The target is the peptidase M23 domain-containing protein from Halomonas.

Target sequence: MRRFGADSRGTLQPMLLATQAGAKAQAVAPGEVRFADGMRQLGDVVIIHHADNLQTVYALCERILVRVGQQVSAGDPLCDVGQSSTTQRYDLLFDLRQGGKPIDPRQVLR

Starting antibody Fv, with its heavy chain (HC) and light chain (LC) each numbered sequentially: VH: EVQLQESGPSLVKPSQTLSLTCSVTGDSITNGDWNWIRKFPGNKLEYMGYIDSDGDTDYSPSLKSRISITRDTSKNQHYLQLNSVTSEDTATYYCASYGLTYFPEFDYWGQGTTLTVSS VL: DIVMTQSHKFMSTSVGHRVSITCKASQDVSYFLAWYQQKPGQSPKLLIYWASSRYTGVPDRFTGSGSGTDFTLTISNVQSEDLADYFCQQLKRLPYTFGGGTKLEIK

Here is the predicted structure of the unmutated complex.
């Protein structure tokens, strides 16, 4: 598995967001689903392409609710957040990219 | 930033094994997948295979009987072996990685090393 | 193996013009398509990932389009420094095969 935050200083690591059992990851902005499948060491993953060459990544999903090519609006459910077998927590891994380069995701999260 | 550099001999005789080293700086080779690609004299690119963060490998089917990719995590290096070479293995060999796109769209390449198979 | 075909091995154009380089996959690869630029004496450089997303630092004049089996790299307002080989690569399934390349010449 490739580590989030890329190899540039690691200043922009993906965020691990605490959620609850039954939580769903929701699209932060309108966009098109460009990936919706499992990735090694990331569980099920959804990646959305947005305006201005922005991409959002939603990983550690248990069940994907969208399909590649699907258009989404802000707030649309993308996946069910999975449970870590190690920590028993429901954590969502979230990353924001522009042109493939990570940028600080805190500016788009609520 | 990740930097990759290939090293090894520039000439190998037919039927021998070619052995190349990729030295990595700027990240640990235990992070992500580390790949080999070669470019033939006719300008054709061929994906050869990878070694992943767990040390597991996968190879192009055409090379599977002859190729081995290994690593030494203490040196932050990975290695390509290709057995029983012929003149058709003459190429420029690159190591490559991807880190910013989540997929094997290779955004980091070594400078390449040219290896000639000739008797 | 998924065969990637770039039908034009050579293309010639002039500064300021627009050129489109095509790439066809033998099977559906969805959006798993990258474009690379390789200038003489250099390693390949990633231009486009996921068929249409520009890699960081790539000028706006490079545009990727398509999905499935038919893909296009369009270079608008061609500049003299765009003299290079251009390769597509599918990334849906191992082996991650490349197209045969298109050499762009600038008059």
């Amino acid at each position: 598995m490739r580590r989030f935050g890329a190899d540039s200083r690691g200043t922009l690591q993906p965020m691990l967001l605490a959620t609850q059992a039954g939580a769903k990851a929701q699209a932060v902005a309108p966009g098109e689903v460009r990936f919706a499948d499992g990735m090694r060491q990331l569980g099920d993953v959804v990646i959305i392409h947005h305006a201005d060459n922005l991409q959002t990544v939603y990983a550690l999903c248990e069940r994907i609710l969208v399909r590649v090519g699907q258009q989404v609006s802000a707030g649309d459910p993308l996946c069910d957040v999975g449970q870590s077998s190690t920590t028993q927590r429901y954590d969502l891994l979230f990353d924001l990219r522009q042109g493939g380069k990570p940028i600080d995701p805190r500016q788009v999260l609520r | 930033e990740v930097q990759l550099q290939e090293s090894g001999p520039s000439l190998v005789k037919p039927s021998q094994t070619l052995s190349l080293t990729c030295s990595v700086t700027g990240d640990s080779i235990t992070n992500g997948d580390w790949n080999w690609i070669r470019k033939f004299p006719g300008n054709k690119l061929e994906y050869m295979g990878y070694i992943d963060s767990d040390g597991d490998t996968d190879y192009s089917p055409s090379l599977k009987s002859r190729i081995s990719i290994t690593r030494d995590t203490s040196k932050n290096q990975h290695y390509l072996q290709l057995n029983s070479v012929t003149s058709e293995d003459t190429a420029t060999y690159y190591c490559a990685s991807y880190g910013l796109t989540y997929f094997p769209e290779f955004d980091y390449w070594g400078q390449g090393t040219t290896l000639t198979v000739s008797s | 193996d998924i065969v990637m075909t770039q039908s034009h091995k050579f293309m010639s154009t002039s500064v300021g013009h627009r050129v489109s380089i095509t790439c066809k996959a033998s099977q559906d690869v969805s959006y798993f398509l990258a474009w690379y630029q390789q200038k003489p004496g250099q390693s390949p450089k990633l231009l486009i990932y996921w068929a249409s997303s520009r890699y960081t630092g790539v000028p706006d004049r490079f545009t990727g389009s398509g999905s499935g089996t038919d893909f296009t790299l369009t270079i608008s307002n061609v500049q003299s420094e765009d003299l290079a080989d251009y390769f597509c690569q599918q990334l849906k399934r191992l082996p991650y095969t490349f197209g045969g390349g298109t050499k762009l010449e600038i008059k």

All structures here are computed, and the binding outcomes are predictions drawn from their interfaces rather than measurements.

## Trial 1: HC Y98H

HC Y98, in CDR-H3, has no stable contact with the target. The Y98H variant is predicted to bind worse and is dropped. It yields no reliable pose, so contacts cannot explain the loss, although the tyrosine may help to support the loop.

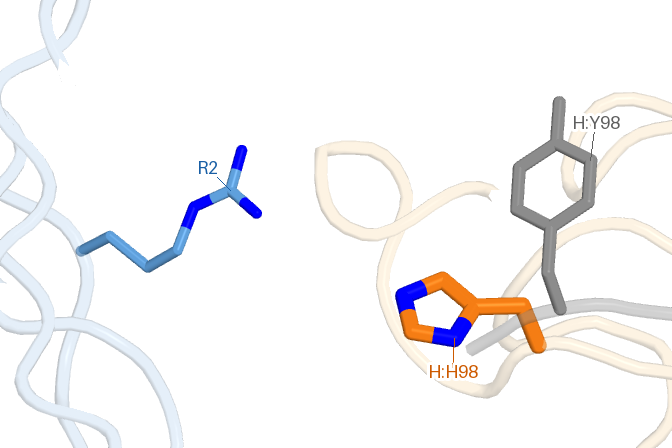
HC Y98H near target R2, with the old side chain in gray, the new one in orange and the target in blue. Here and below, any dashes link polar atoms that lie close in one sampled model; only those that persist from model to model count as bonds in the text.

## Trial 2: HC D27Y/Y50F/D52T

HC D27 in CDR-H1 grazes target R2, while in CDR-H2, Y50 brushes target R40 and D52 forms a salt bridge with it. Carrying D27Y/Y50F/D52T, the binder is expected to attach less firmly. Its placement is uncertain. Removing the charge opposite R40 is a plausible cause, but the mutations are not tested separately.

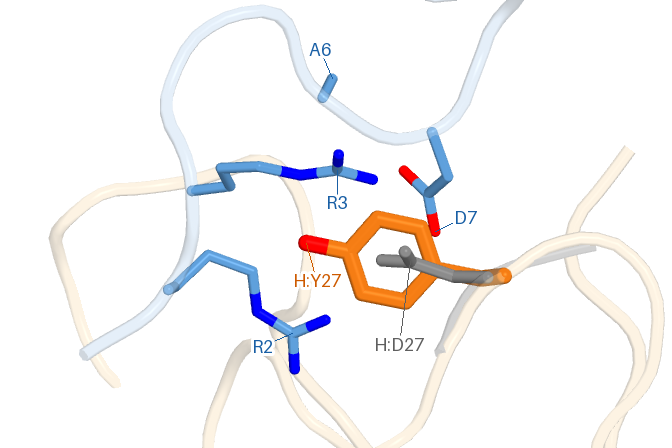
HC D27Y, superposed on the earlier design's pose, with target R2, R3, A6 and D7.

## Trial 3: HC Y102N

HC Y102, in CDR-H3, rests against target L42, V57, D95 and R97 and hydrogen-bonds to D95. If edited by Y102N, the binder is predicted to bind less strongly. Again no dependable pose emerges. Tyrosine offers a broad ring to the nonpolar strand residues and a hydroxyl to the aspartate, and asparagine is probably too short and polar to do both jobs.

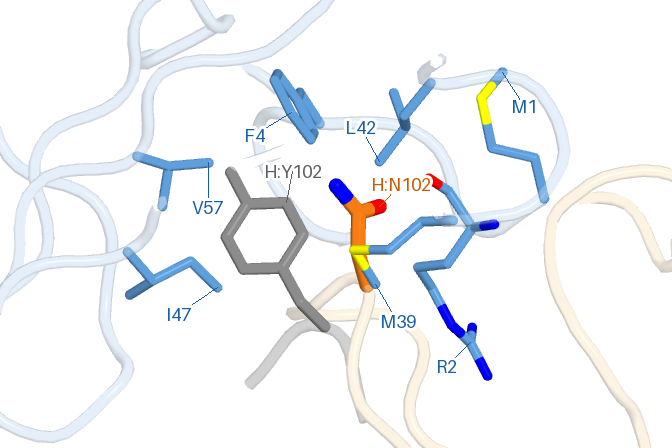
HC Y102N, superposed on the earlier design's pose, with target M39, L42, I47 and V57.

## Trial 4: LC F32Q

LC F32, in CDR-L1, lies against target F35. The F32Q variant is predicted to bind better and becomes the running best. The glutamine only skims F35, and HC Y102 loses its packing against target R97. These changes do not account for the gain, but they suggest that F35 needs no aromatic partner at this position.

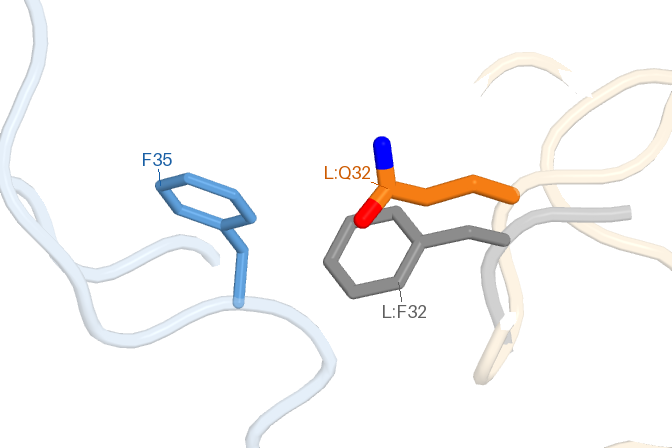
LC F32Q beside target F35.

## Trial 5: HC P104N and LC Y31I/S52G

HC P104 in CDR-H3 makes no lasting contact. LC Y31 in CDR-L1 hydrogen-bonds to target E32 and leans on R34 and V68, and LC S52 in CDR-L2 hydrogen-bonds to R34. Carrying P104N and Y31I/S52G, the binder is expected to attach less firmly than the running best.

The pose shifts. LC I31 meets target R34 and F35 but cannot bond to E32, G52 hardly reaches R34, and HC N104 stays out of contact. Hydrogen bonds from LC Y49 to the target G99 backbone and from LC S53 to target H49 also disappear. Losing polar partners for E32 and R34 may be responsible, as may loosening CDR-H3 by removing its proline.

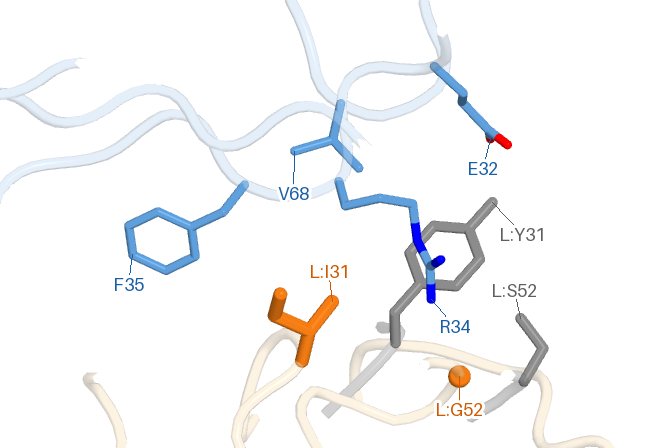
LC Y31I/S52G with target E32, R34, F35 and V68.

## Trial 6: HC E105F

HC E105, in CDR-H3, has no persistent target contact. With E105F, the binder is predicted to bind more strongly, and the mutation is carried forward. The phenylalanine does not engage the target either. Nearby HC F103, however, leaves target F35 and M39 for R97, while LC Y49 gives up its bond to the target G99 backbone. The benefit is presumably indirect, perhaps through a change in how the loop sits.

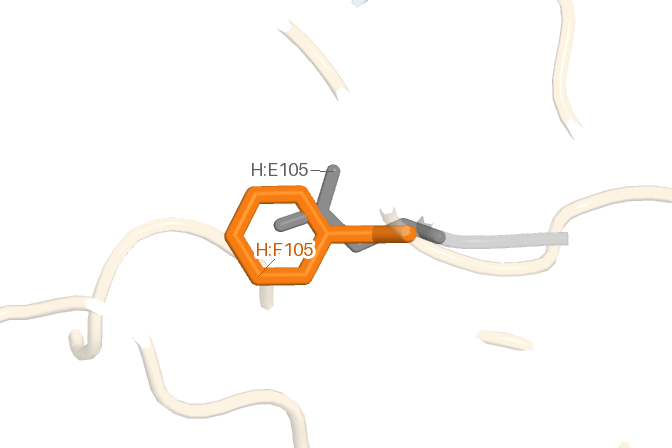
HC E105F, with no target residue close enough to draw.

## Trial 7: LC S53T

LC S53, in CDR-L2, hydrogen-bonds to target H49. The S53T variant is predicted to bind worse and is set aside. Threonine keeps the bond and adds packing against target H49 and Q55, so the contacts alone do not explain the result. The extra bulk may be awkward on this polar surface.

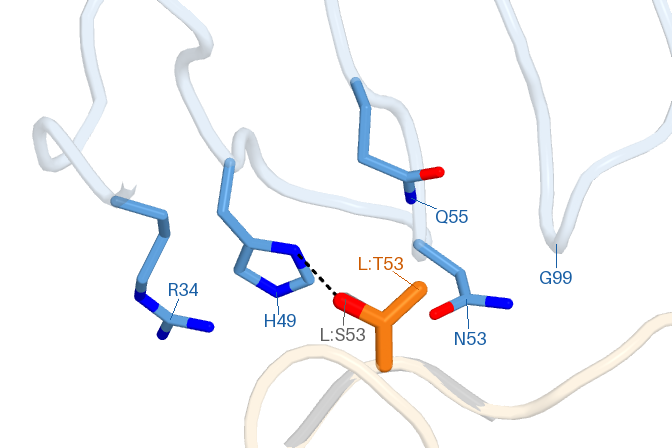
LC S53T with target R34, H49, N53 and Q55.

## Trial 8: HC D33E/D56Q/Y102I

In the running best, HC D33 (CDR-H1) and D56 (CDR-H2) lack stable contacts, whereas Y102 sits against target M39, L42, V57 and D95 and hydrogen-bonds to D95. Carrying D33E/D56Q/Y102I, the binder is expected to attach less firmly.

HC E33 forms a salt bridge with target R40, and Q56 remains unengaged. HC I102 retains target L42 and V57 but loses M39 and D95. Elsewhere, HC Y50 bonds to target R40, the HC L100 backbone bonds to R97, and HC F103 returns from R97 to F35. Given trial 3, the missing tyrosine is the likeliest cause, though it is not isolated here.

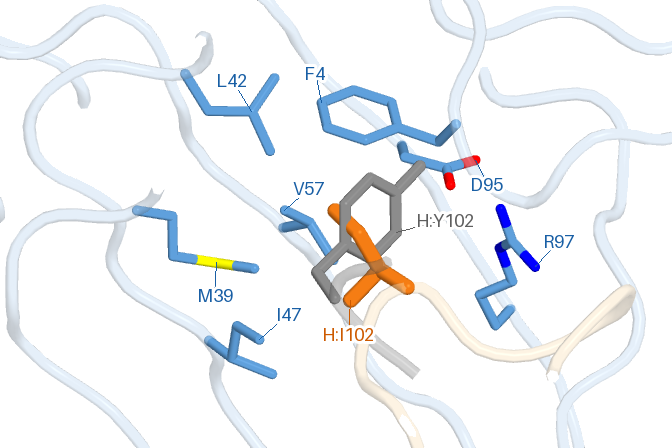
HC Y102I with target M39, L42, V57, D95 and R97.

## Trial 9: HC Y98L/T101N and LC Q32S

HC Y98 and T101, both in CDR-H3, have no firm contacts, and LC Q32 now rests on target F35. If edited by Y98L/T101N and Q32S, the binder is predicted to bind less strongly.

HC L98 stays out of contact, N101 only brushes target M39, R40 and L42, and LC S32 loses F35, although LC Y49 regains the target G99 backbone. Serine may be too short, and asparagine is a poor match for methionine and leucine. Replacing HC Y98 was also unfavorable alone, so the cause remains open.

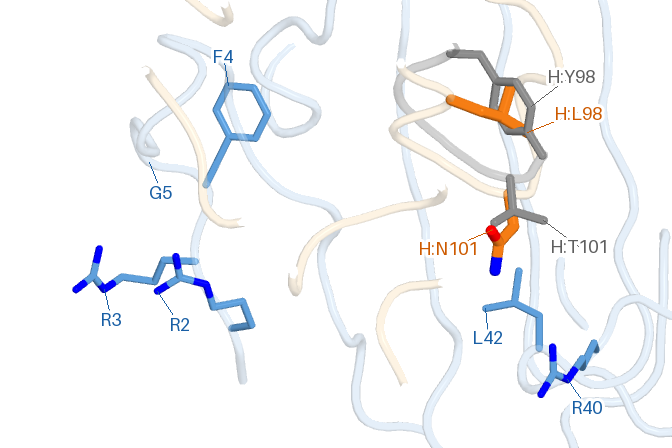
HC Y98L/T101N with target R2, F4, R40 and L42.

## Trial 10: HC N31W and LC S53L/T56V

HC N31 in CDR-H1 has no steady partner. In CDR-L2, LC S53 hydrogen-bonds to target H49, and T56 makes a backbone-to-backbone bond with target G99. The variant with N31W and S53L/T56V is predicted to bind worse and is discarded.

HC W31 just reaches target R2. LC V56 preserves the backbone bond and packs against target K101, while L53 trades the H49 bond for packing against H49, N53 and Q55. CDR-H3 also rearranges: HC L100 engages target R97 and G100, Y102 leaves M39 and L42 for R97, and F103 loses R97. The result fits a preference for a small residue at LC 53, without establishing it.

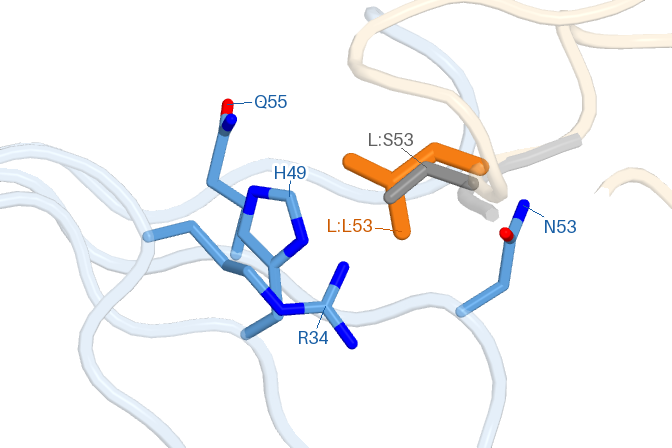
LC S53L with target R34, H49, N53 and Q55.

## Trial 11: HC T101I/D107E and LC S52D

Neither HC T101 nor D107, both in CDR-H3, holds a target contact, and LC S52 hydrogen-bonds to target R34. Carrying T101I/D107E and S52D, the binder is expected to attach more firmly, and it becomes the running best.

HC I101 settles against target M39, Q41 and L42, a largely nonpolar patch that suits isoleucine. HC E107, longer than the aspartate it replaces, forms a salt bridge with target K101, and LC D52 forms one with R34. LC Y49 recovers its bond to the target G99 backbone, although HC F103 loses R97 and LC W50 loses its backbone bond to R34. Each mutation complements its surroundings and could contribute, but their shares cannot be separated.

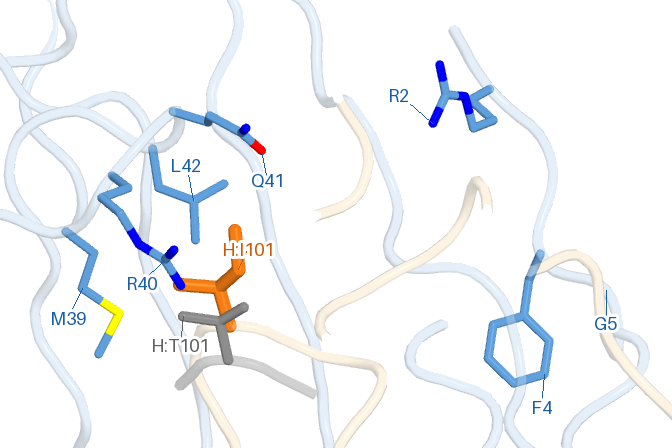
HC T101I with target M39, R40, Q41 and L42.

## Trial 12: LC V29I

LC V29, in CDR-L1, does not engage the target. With V29I, the binder is predicted to bind about as strongly, so valine stays. Isoleucine makes no contact either, and this conservative change probably leaves the loop much as it was.

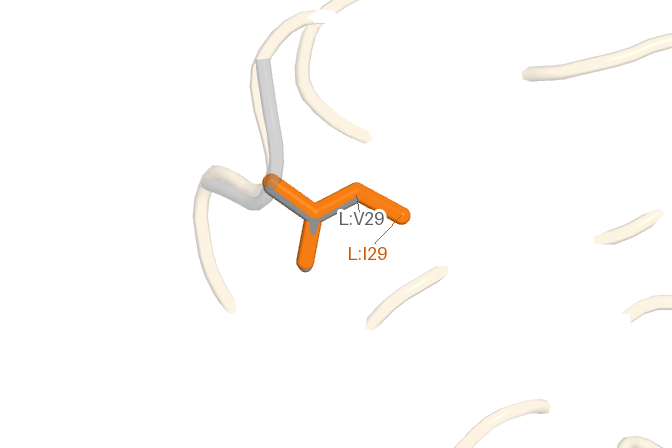
LC V29I, with no target residue near enough to show.

## Trial 13: HC D58Y/G99I/L100Y

HC D58 in CDR-H2 has no stable contact, and in CDR-H3, G99 and L100 only graze target R9 and R97, respectively. The D58Y/G99I/L100Y variant is predicted to bind better and is adopted as the running best.

Among the new residues, only HC Y100 makes a lasting contact, against target P14. HC I101 shifts from target Q41 to R40, and HC F103 regains R97. The P14 contact may help, and replacing glycine may stiffen the loop, but no mutation can be credited individually.

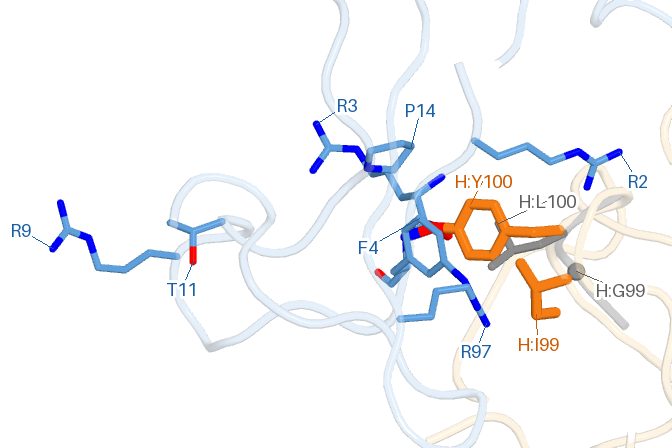
HC G99I/L100Y with target R9, T11, P14 and R97.

## Trial 14: HC I99L/Y108S and LC Y49H

In CDR-H3, HC I99 is unengaged and Y108 hydrogen-bonds to target K101. The framework residue LC Y49 lies against target Q55, G99 and G100, hydrogen-bonding to N53, Q55 and the backbone of both glycines. Carrying I99L/Y108S and Y49H, the binder is expected to attach less firmly.

HC L99 and S108 make no stable contact, and LC H49 only skims target Q55, G99 and G100. LC W50 gains packing against target H49, but HC F103 loses G100, and both HC E107 and LC Y55 lose K101. The shorter replacements for the tyrosines probably loosen the hold on the target's G99–K101 loop.

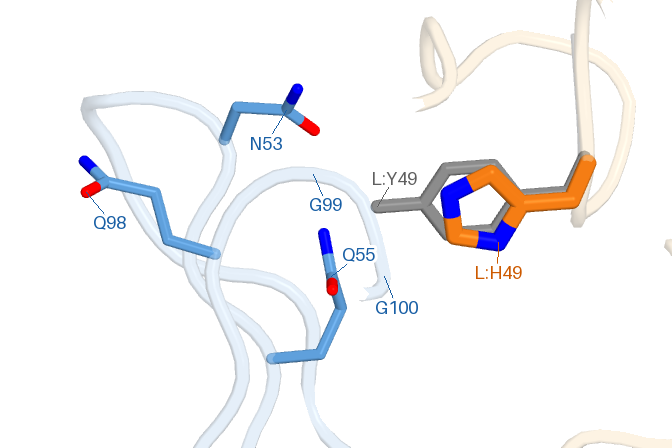
LC Y49H with target N53, Q55, G99 and G100.

## Trial 15: HC I101V/F103L and LC Y49S

HC I101 rests on target R40 and L42, HC F103 on R97 and G100, and LC Y49 bonds to N53, Q55, G99 and G100. If edited by I101V/F103L and Y49S, the binder is predicted to bind far less strongly.

HC V101 scarcely reaches target L42, while HC L103 and LC S49 lose their contacts. The only gain is HC Y100 packing against target R97. Every replacement is smaller than the original, so the large decline probably reflects gaps across the interface, together with the lost hydrogen bonds of LC Y49.

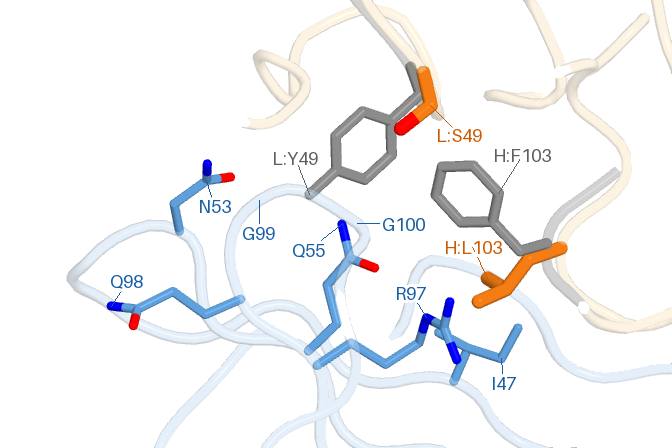
LC Y49S and HC F103L with target N53, Q55, R97, G99 and G100.

## Trial 16: HC N31F

HC N31, in CDR-H1, still has no steady partner. The N31F variant brings no clear gain or loss in predicted binding and is not retained. The ring finds no stable contact, suggesting that added bulk has little to offer here.

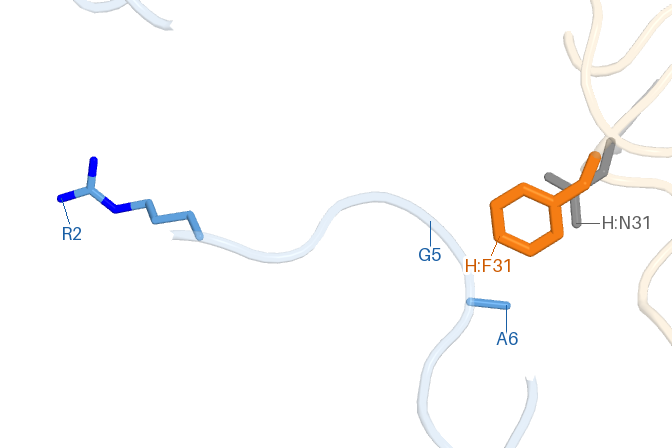
HC N31F near target R2, G5 and A6.

## Trial 17: HC Y100Q

HC Y100, in CDR-H3, lies against target P14. Carrying Y100Q, the binder is expected to attach with about equal firmness, and the running best is unchanged. Glutamine also packs against P14, so this contact does not appear to need an aromatic ring.

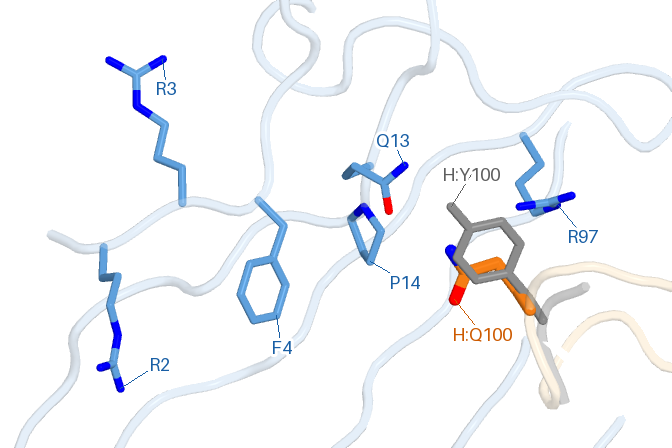
HC Y100Q with target F4, Q13, P14 and R97.

## The final design and the target's preferences

The best design overall is that of trial 13, carrying HC D58Y/G99I/L100Y/T101I/E105F/D107E and LC F32Q/S52D. It is predicted to bind far better than the starting design, and its interface is modelled with confidence.

Final sequence: VH: EVQLQESGPSLVKPSQTLSLTCSVTGDSITNGDWNWIRKFPGNKLEYMGYIDSDGDTYYSPSLKSRISITRDTSKNQHYLQLNSVTSEDTATYYCASYIYIYFPFFEYWGQGTTLTVSS VL: DIVMTQSHKFMSTSVGHRVSITCKASQDVSYQLAWYQQKPGQSPKLLIYWADSRYTGVPDRFTGSGSGTDFTLTISNVQSEDLADYFCQQLKRLPYTFGGGTKLEIK

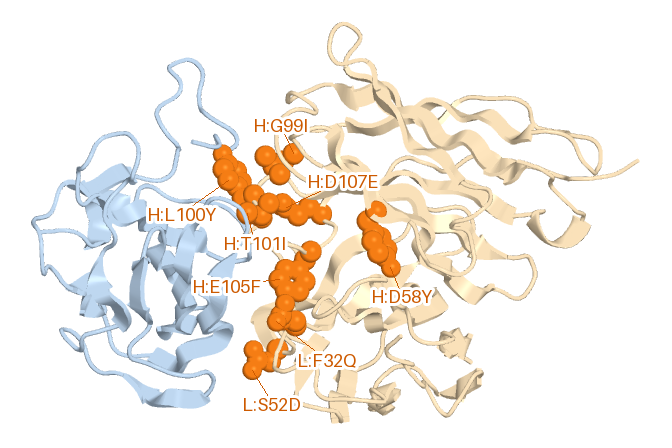
The final complex, with the target in pale blue, the binder in pale orange and side chains that differ from the start as orange spheres.

The predictions favor a binder that covers the target's nonpolar strand residues while satisfying the polar groups around them. Tyrosine at HC 102 spans target M39, L42, V57 and R97 and bonds to D95, flanked by HC I101 on R40 and L42 and HC F103 on R97 and G100. Tyrosine at LC 49 ties target N53 and Q55 to the G99–G100 backbone, while LC W50 covers F35 and I47 and LC Y31 bonds to E32. The target's basic residues are matched by acids: HC D33 and D52 for R40, LC D52 for R34, and HC E107 for K101, which also bonds to HC Y108 and LC Y55. Much of this evidence comes from combined mutations.

Single mutations favor glutamine over phenylalanine at LC 32, phenylalanine over glutamate at HC 105, tyrosine over histidine at HC 98 and serine over threonine at LC 53, even though direct contacts explain these preferences poorly. LC 29, HC 31 and HC 100 tolerate the single substitutions tried. The predictions argue against shrinking the interface aromatics at HC 102, HC 103 and LC 49, removing polar partners of target E32, R34 and R40, or adding bulk beside target H49.